Minibinder variants against a bacterial pentapeptide repeat protein

Target, a bacterial pentapeptide repeat protein: MDSTPRPKLHISNDPMYLLLREGCIKEFNAKRAAGDKCDLRGCDLRGLDLRGLEADGLDFSDCYFRQSDLRGVDLSRALLDGASINACKISGVLFPAELTASEIELSLLHGTRMRYSKK

Starting minibinder, 92 residues: SIPGVSNISVKKVGELLILEAEIGGKPAQFIVMAEDAEKMTDEELRRLFRSQFFRYSVYNFGGEAAATRVLSDENLDDFVEELVRRARRQLQ

Predicted structure:
């Protein structure tokens, strides 16, 4: 089997993703609570104000958050494998316990993609 | 010791304050930039820690009543005071 690289970041036409791009966090949260699904994997989430986002259960695998404002967001039950948070504002964020502080700091400062602890 | 909470840890790692605990047996990891915490008053830190850990408990235990049964308002206040004390030690 051929090994393929991780997909490049993309701009999705998913209406839920577009709500995030437009800063419509309250509407995004309401539609999620009403059962709307979204596919956020590999999405470009750079430079967004994401404060107030209800992130429980969201899959942000391979997302690029560079320079986004995540302050106060509870990411503890979100999937962040392969996500990068370079230069984000992260004060007040709850992170998944599976991410070590070193992985978070490296991603914040150097843009590395975060990887879960094996144990 | 604070009923409902165990394994409290507050450490500075680089520019991050890492606050960890188990609430009702569920691990929580909360991050504040050290420079942000240095600019905040103790009252501001208490409000930040309290709101986020209460919100965490509401989600993890299925509502405000359930969250309060796991970690009462009094015990949550004690936990937050301990977090502020430890955060200030790390920032000295």
């Amino acid at each position: 089997m051929d090994s393929t690289p991780r997909p490049k970041l993309h701009i999705s036409n998913d209406p839920m993703y577009l709500l995030l791009r437009e800063g419509c966090i309250k509407e995004f949260n309401a539609k999620r609570a009403a059962g709307d699904k979204c596919d956020l994997r590999g999405c470009d989430l750079r430079g967004l104000d994401l404060r107030g986002l209800e992130a429980d259960g969201l899959d942000f695998s391979d997302c690029y958050f560079r320079q986004s404002d995540l302050r106060g967001v509870d990411l503890s039950r979100a999937l962040l494998d392969g996500a990068s948070i370079n230069a984000c504002k992260i004060s007040g964020v709850l992170f998944p316990a599976e991410l070590t502080a070193s992985e978070i700091e490296l991603s914040l400062l150097h843009g590395t993609r975060m990887r879960y602890s094996k144990k | 010791s604070i009923p409902g909470v165990s394994n409290i840890s507050v450490k500075k790692v680089g520019e991050l304050l890492i606050l960890e605990a188990e609430i009702g047996g569920k691990p929580a990891q909360f991050i504040v930039m050290a420079e942000d915490a240095e600019k905040m008053t103790d009252e501001e830190l208490r409000r930040l820690f309290r709101s986020q850990f209460f919100r965490y408990s509401v989600y993890n235990f299925g509502g405000e009543a359930a969250a309060t049964r796991v970690l009462s308002d009094e015990n949550l206040d004690d936990f937050v005071e301990e977090l502020v004390r430890r955060a200030r030690r790390q920032l000295q």

The site centres on the target's short G92 to L94 strand, with neighbouring loops and a helix carrying A101 to L109. Binder strand 3 pairs with that strand, strand 2 lies against the helix, and helix 2 faces the loops around the target's E54 and G72. Every structure and outcome here reflects how a prediction model sees the interface; none comes from an experiment. Each candidate makes one mutation in the parent sequence, the best binder so far.

The first candidate changes Y to N at position 59, in helix 2, where the tyrosine hydrogen bonds to the target's E54. The result is a large predicted gain, and N59 is carried forward. Asparagine bonds to the target's D74 instead, and its backbone bonds to R77. A shorter polar side chain probably fits better against this loop.

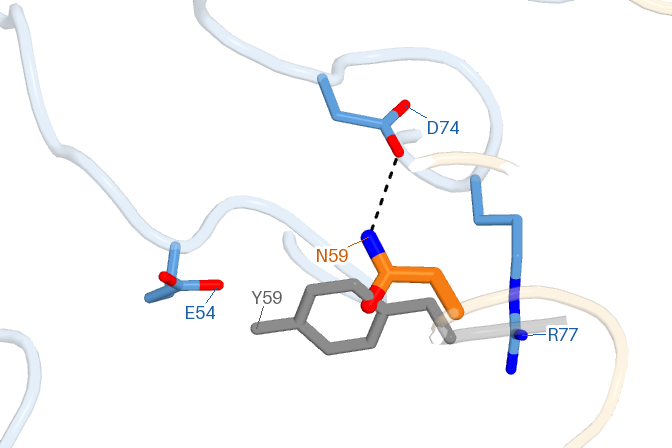
Y to N at position 59, with the old side chain gray, the new one orange, and target residues E54, D74 and R77 blue. Throughout, dashed lines are the polar contacts of just the one model drawn; a bond that most other predictions lack is treated as absent in the text.

Next is Y to W at position 56, a helix 2 residue resting on the target's S76 and L94. This brings a predicted gain and joins the parent sequence. Tryptophan keeps the L94 contact and hydrogen bonds to S76, although binder R55 leaves target D74. The indole may suit a spot where nonpolar and polar groups adjoin.

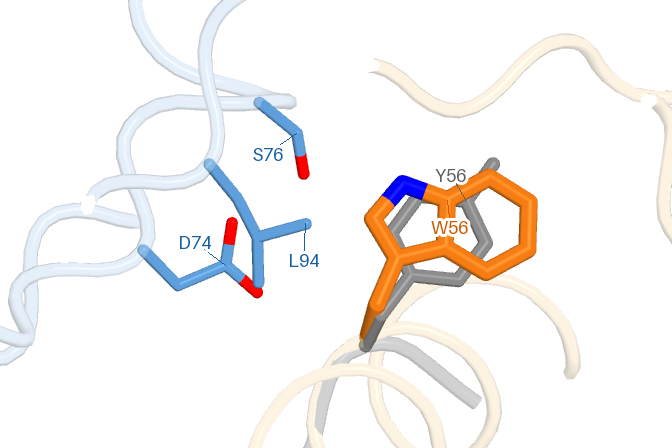
Y to W at position 56, beside target D74, S76 and L94.

In strand 3, F to Y at position 30 alters a ring lying against the target's G92 and L94. A large predicted loss follows, so phenylalanine stays. The binder can no longer be placed reliably, leaving no contacts to interpret. Possibly the added hydroxyl finds neither room nor a partner beside the paired strands.

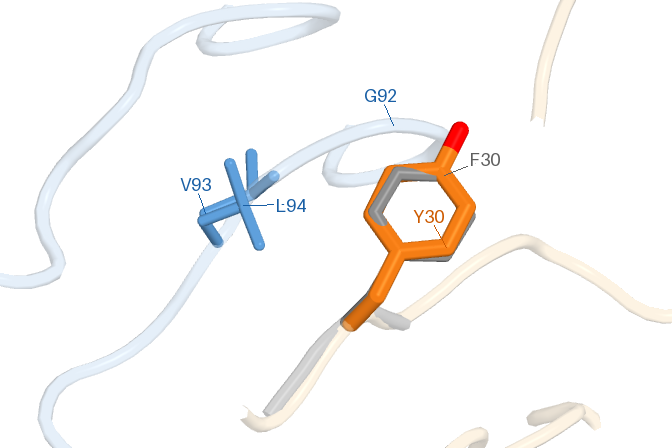
F to Y at position 30, with target G92, V93 and L94.

L to V at position 16 shortens a strand 2 side chain that leans on the target's E105. The predicted loss is large, and leucine is retained. Valine only grazes target I90, E105 and L108, suggesting that it lacks the necessary reach. Elsewhere, binder R55 regains target D74 while binder N60 parts from target R77.

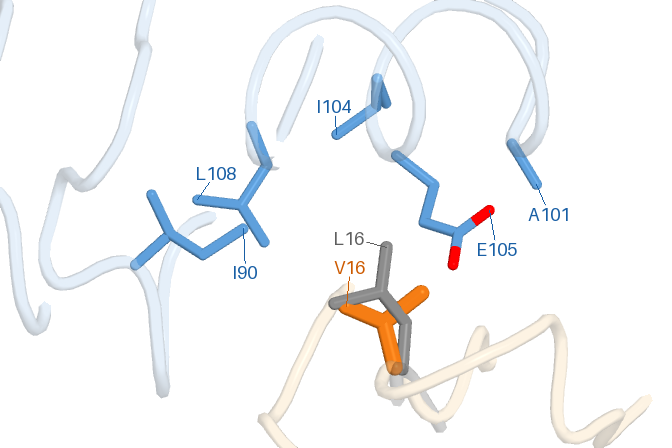
L to V at position 16, near target I90, E105 and L108.

Q to Y at position 29 replaces a strand 3 glutamine that pairs backbone to backbone with the target's F95 and bonds to the backbone of P96 and L99. The candidate is dropped after a large predicted loss. Tyrosine lies against target F95, L99 and I104, but of those bonds keeps only the one to L99. Binder P27, R55 and W56 also lose contacts, though R55 gains a salt bridge to target D74. Extra packing apparently cannot replace glutamine's hydrogen bonds.

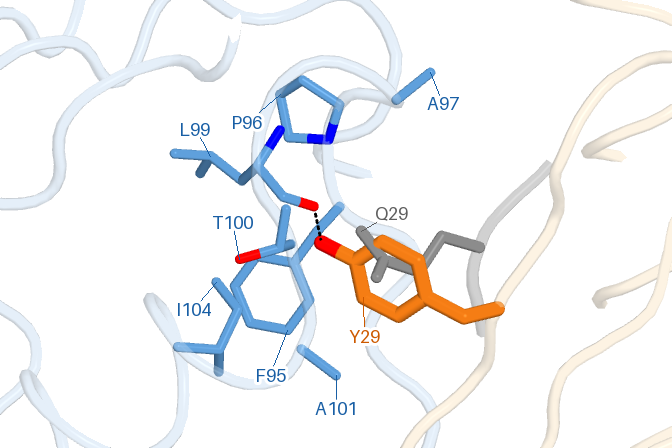
Q to Y at position 29, among target F95, P96, L99 and I104.

N to H at position 59 exchanges the amide bonded to the target's D74 for a ring. The prediction is essentially unchanged, and N59 remains. Histidine also bonds to D74 and sits against it, so reaching this aspartate may be what sets both residues apart from tyrosine.

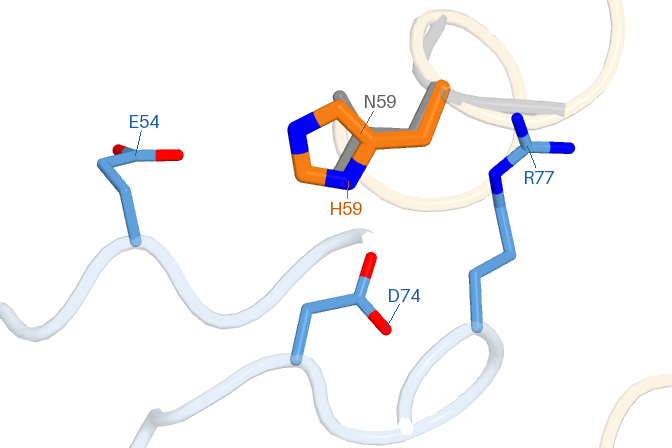
N to H at position 59, with target E54, D74 and R77.

P to M at position 27 affects a strand 3 contact with the target's A97. With no clear predicted gain or loss, proline stays. Methionine only brushes A97, which suggests that close packing here matters little.

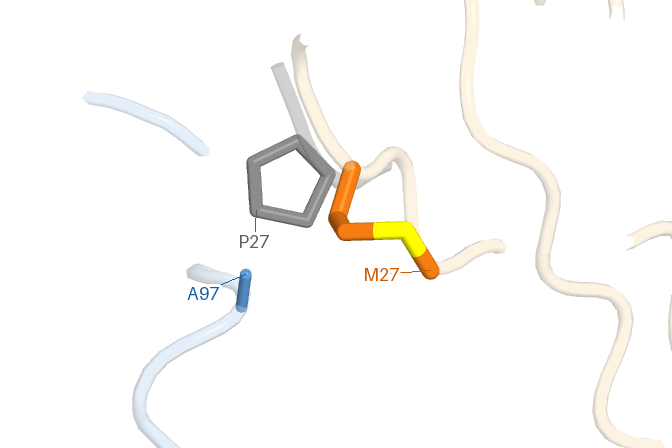
P to M at position 27, next to target A97.

L to F at position 16 puts a ring where leucine meets the target's E105. It gives a large predicted loss and is not kept. Phenylalanine touches target A101, I104 and E105, and binder V13 picks up A101, so the contacts alone do not explain the result. Taken with valine, it suggests a need for leucine's particular size and shape.

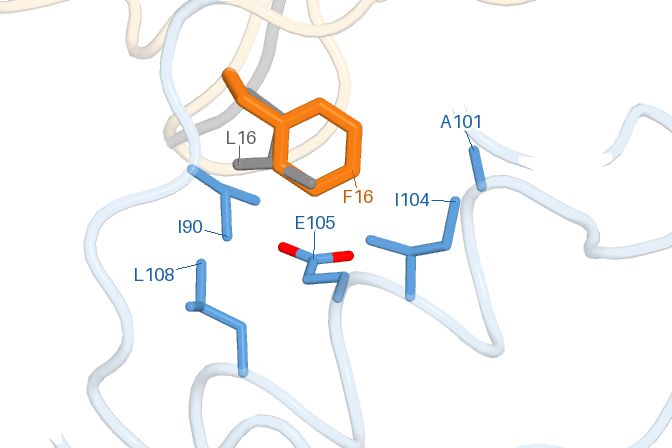
L to F at position 16, facing target A101, I104 and E105.

F to L at position 30 removes the aromatic ring over the target's G92 and L94. The outcome is a predicted gain, and L30 enters the parent sequence. Leucine covers the same residues, while binder Q52, R55 and N60 add contacts with target L94, D74 and S76 respectively. A smaller nonpolar side chain may let helix 2 settle closer.

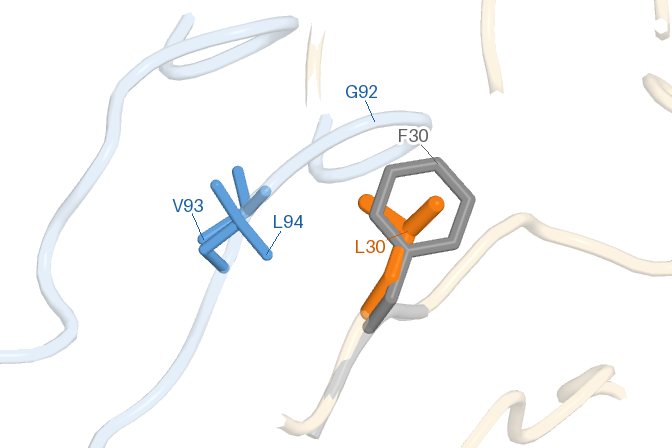
F to L at position 30, over target G92, V93 and L94.

Q to K at position 52 changes a helix 2 residue that bonds to the backbone of the target's G72 and G92 and touches G72 and L94. A predicted loss leaves glutamine in place. Lysine preserves the packing and the G72 bond but misses G92, and binder E15 and R55 lose hydrogen bonds too. The amide seems better able to bridge these stretches of backbone.

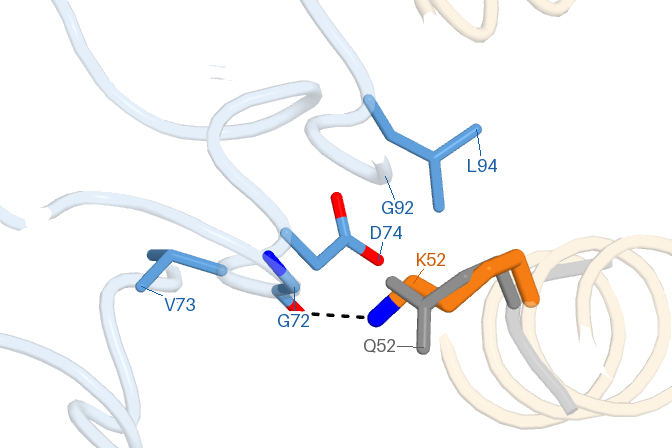
Q to K at position 52, with target G72, G92 and L94.

E to K at position 20 reverses a strand 2 charge that has no lasting contact with the target. The predicted effect is neutral, and E20 is kept. Lysine finds no steady partner either, probably because the position lies outside the interface.

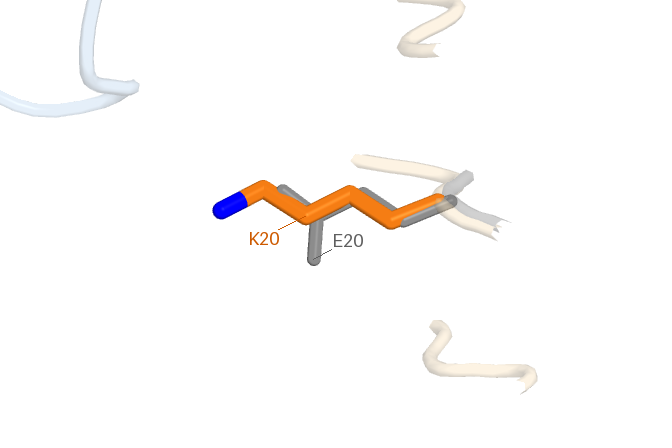
E to K at position 20, with no target residue near enough to draw.

E to R at position 15 reverses the charge of a loop residue whose backbone bonds to the target's E105. The candidate comes out level with the parent sequence, which keeps E15. Arginine holds that bond and adds contact with target L109. A bond made through the backbone plausibly depends little on the side chain.

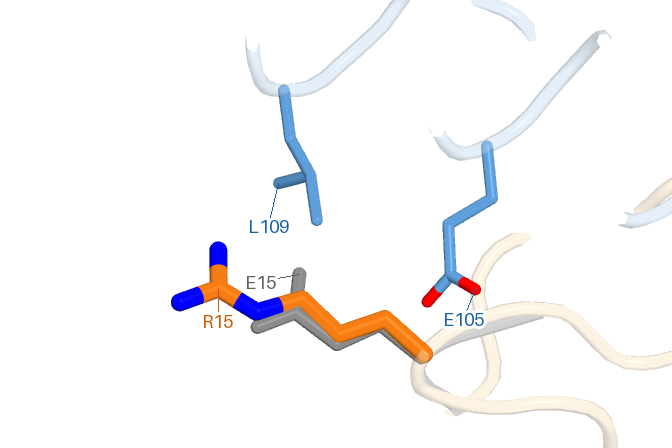
E to R at position 15, near target E105 and L109.

L to M at position 30 swaps the leucine on the target's G92 and L94 for an unbranched chain. The prediction hardly moves, so leucine stays. Methionine touches the same residues, consistent with a preference for nonpolar side chains without an aromatic ring.

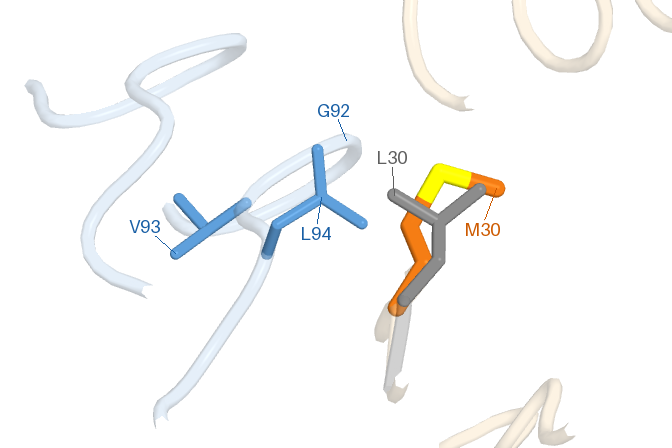
L to M at position 30, against target G92, V93 and L94.

M to Y at position 33 alters a strand 3 residue that rests on the target's I90 and L108 and bonds through its backbone to S91. No appreciable change is predicted, and methionine remains. Tyrosine retains those contacts and adds a bond to the backbone of target C88. There appears to be room for a ring, but little benefit.

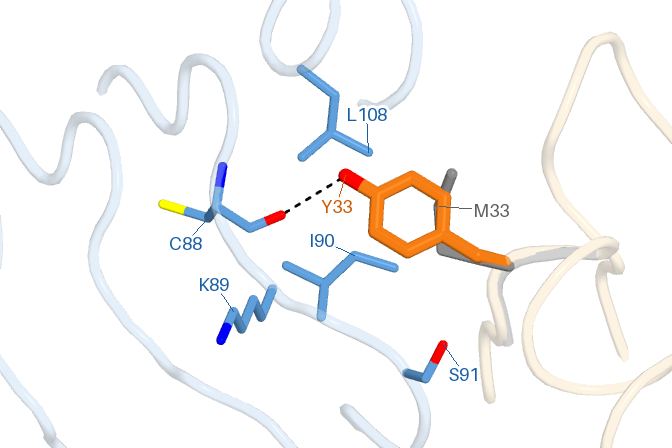
M to Y at position 33, with target C88, I90, S91 and L108.

A to E at position 65 adds charge in helix 3, where alanine has no persistent target contact. This is predicted to make little difference and is not adopted. Glutamate likewise engages nothing consistently, presumably being too far away.

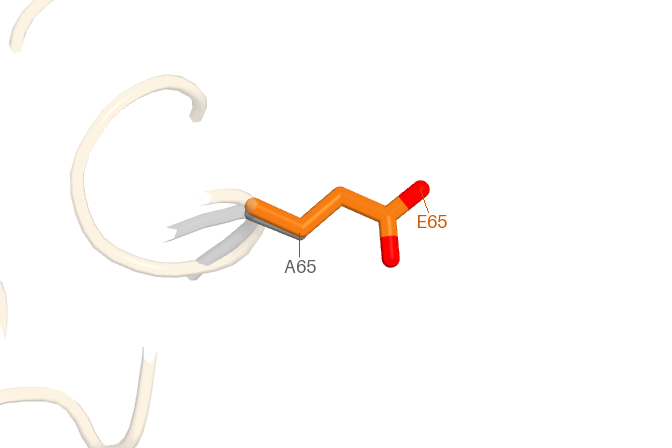
A to E at position 65, with no target residue close enough to show.

R to N at position 55 replaces a helix 2 arginine that forms a salt bridge with the target's E54, bonds to the backbone of L53 and G72, and touches D74. The predicted result is about even, and R55 stays. Asparagine merely skims D74, while binder N59 gains contact with target D56. The contacts do not explain why so much can be given up.

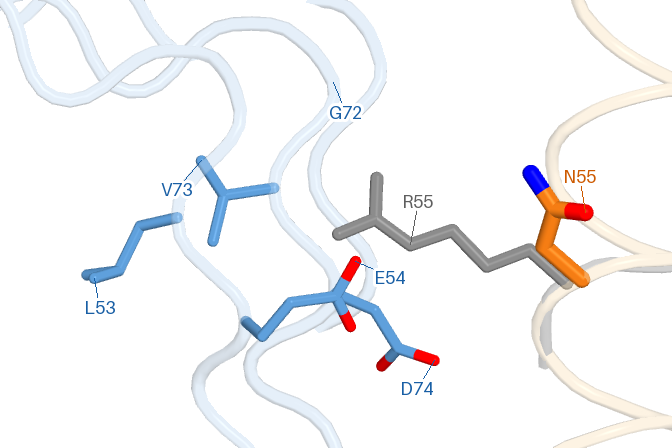
R to N at position 55, near target L53, E54, G72 and D74.

The best design carries L30, W56 and N59, and shows a large predicted gain over the start with a confidently modelled interface: SIPGVSNISVKKVGELLILEAEIGGKPAQLIVMAEDAEKMTDEELRRLFRSQFFRWSVNNFGGEAAATRVLSDENLDDFVEELVRRARRQLQ

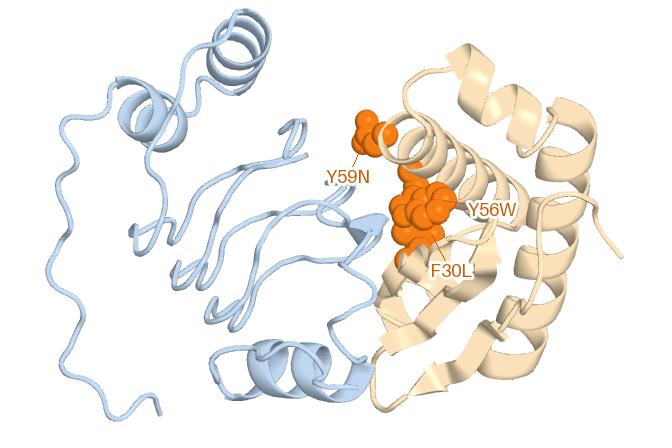
The final complex, with the target pale blue, the binder pale orange, and side chains that differ from the start as orange spheres.

The predictions favor a binder strand that pairs with the target's G92 to F95 backbone through binder Q29 and I31. Glutamine is preferred at binder positions 29 and 52, probably for its bonds to the target backbone. Packing is best served by leucine at binder position 16, leucine or methionine at 30, and tryptophan at 56, while position 59 wants asparagine or histidine bonded to target D74. Binder positions 15, 20, 27, 33, 55 and 65 tolerate the mutations tried without predicted gain. On the same evidence, a binder should avoid valine or phenylalanine at 16, tyrosine at 29 or 59, aromatic rings at 30, especially tyrosine, and lysine at 52.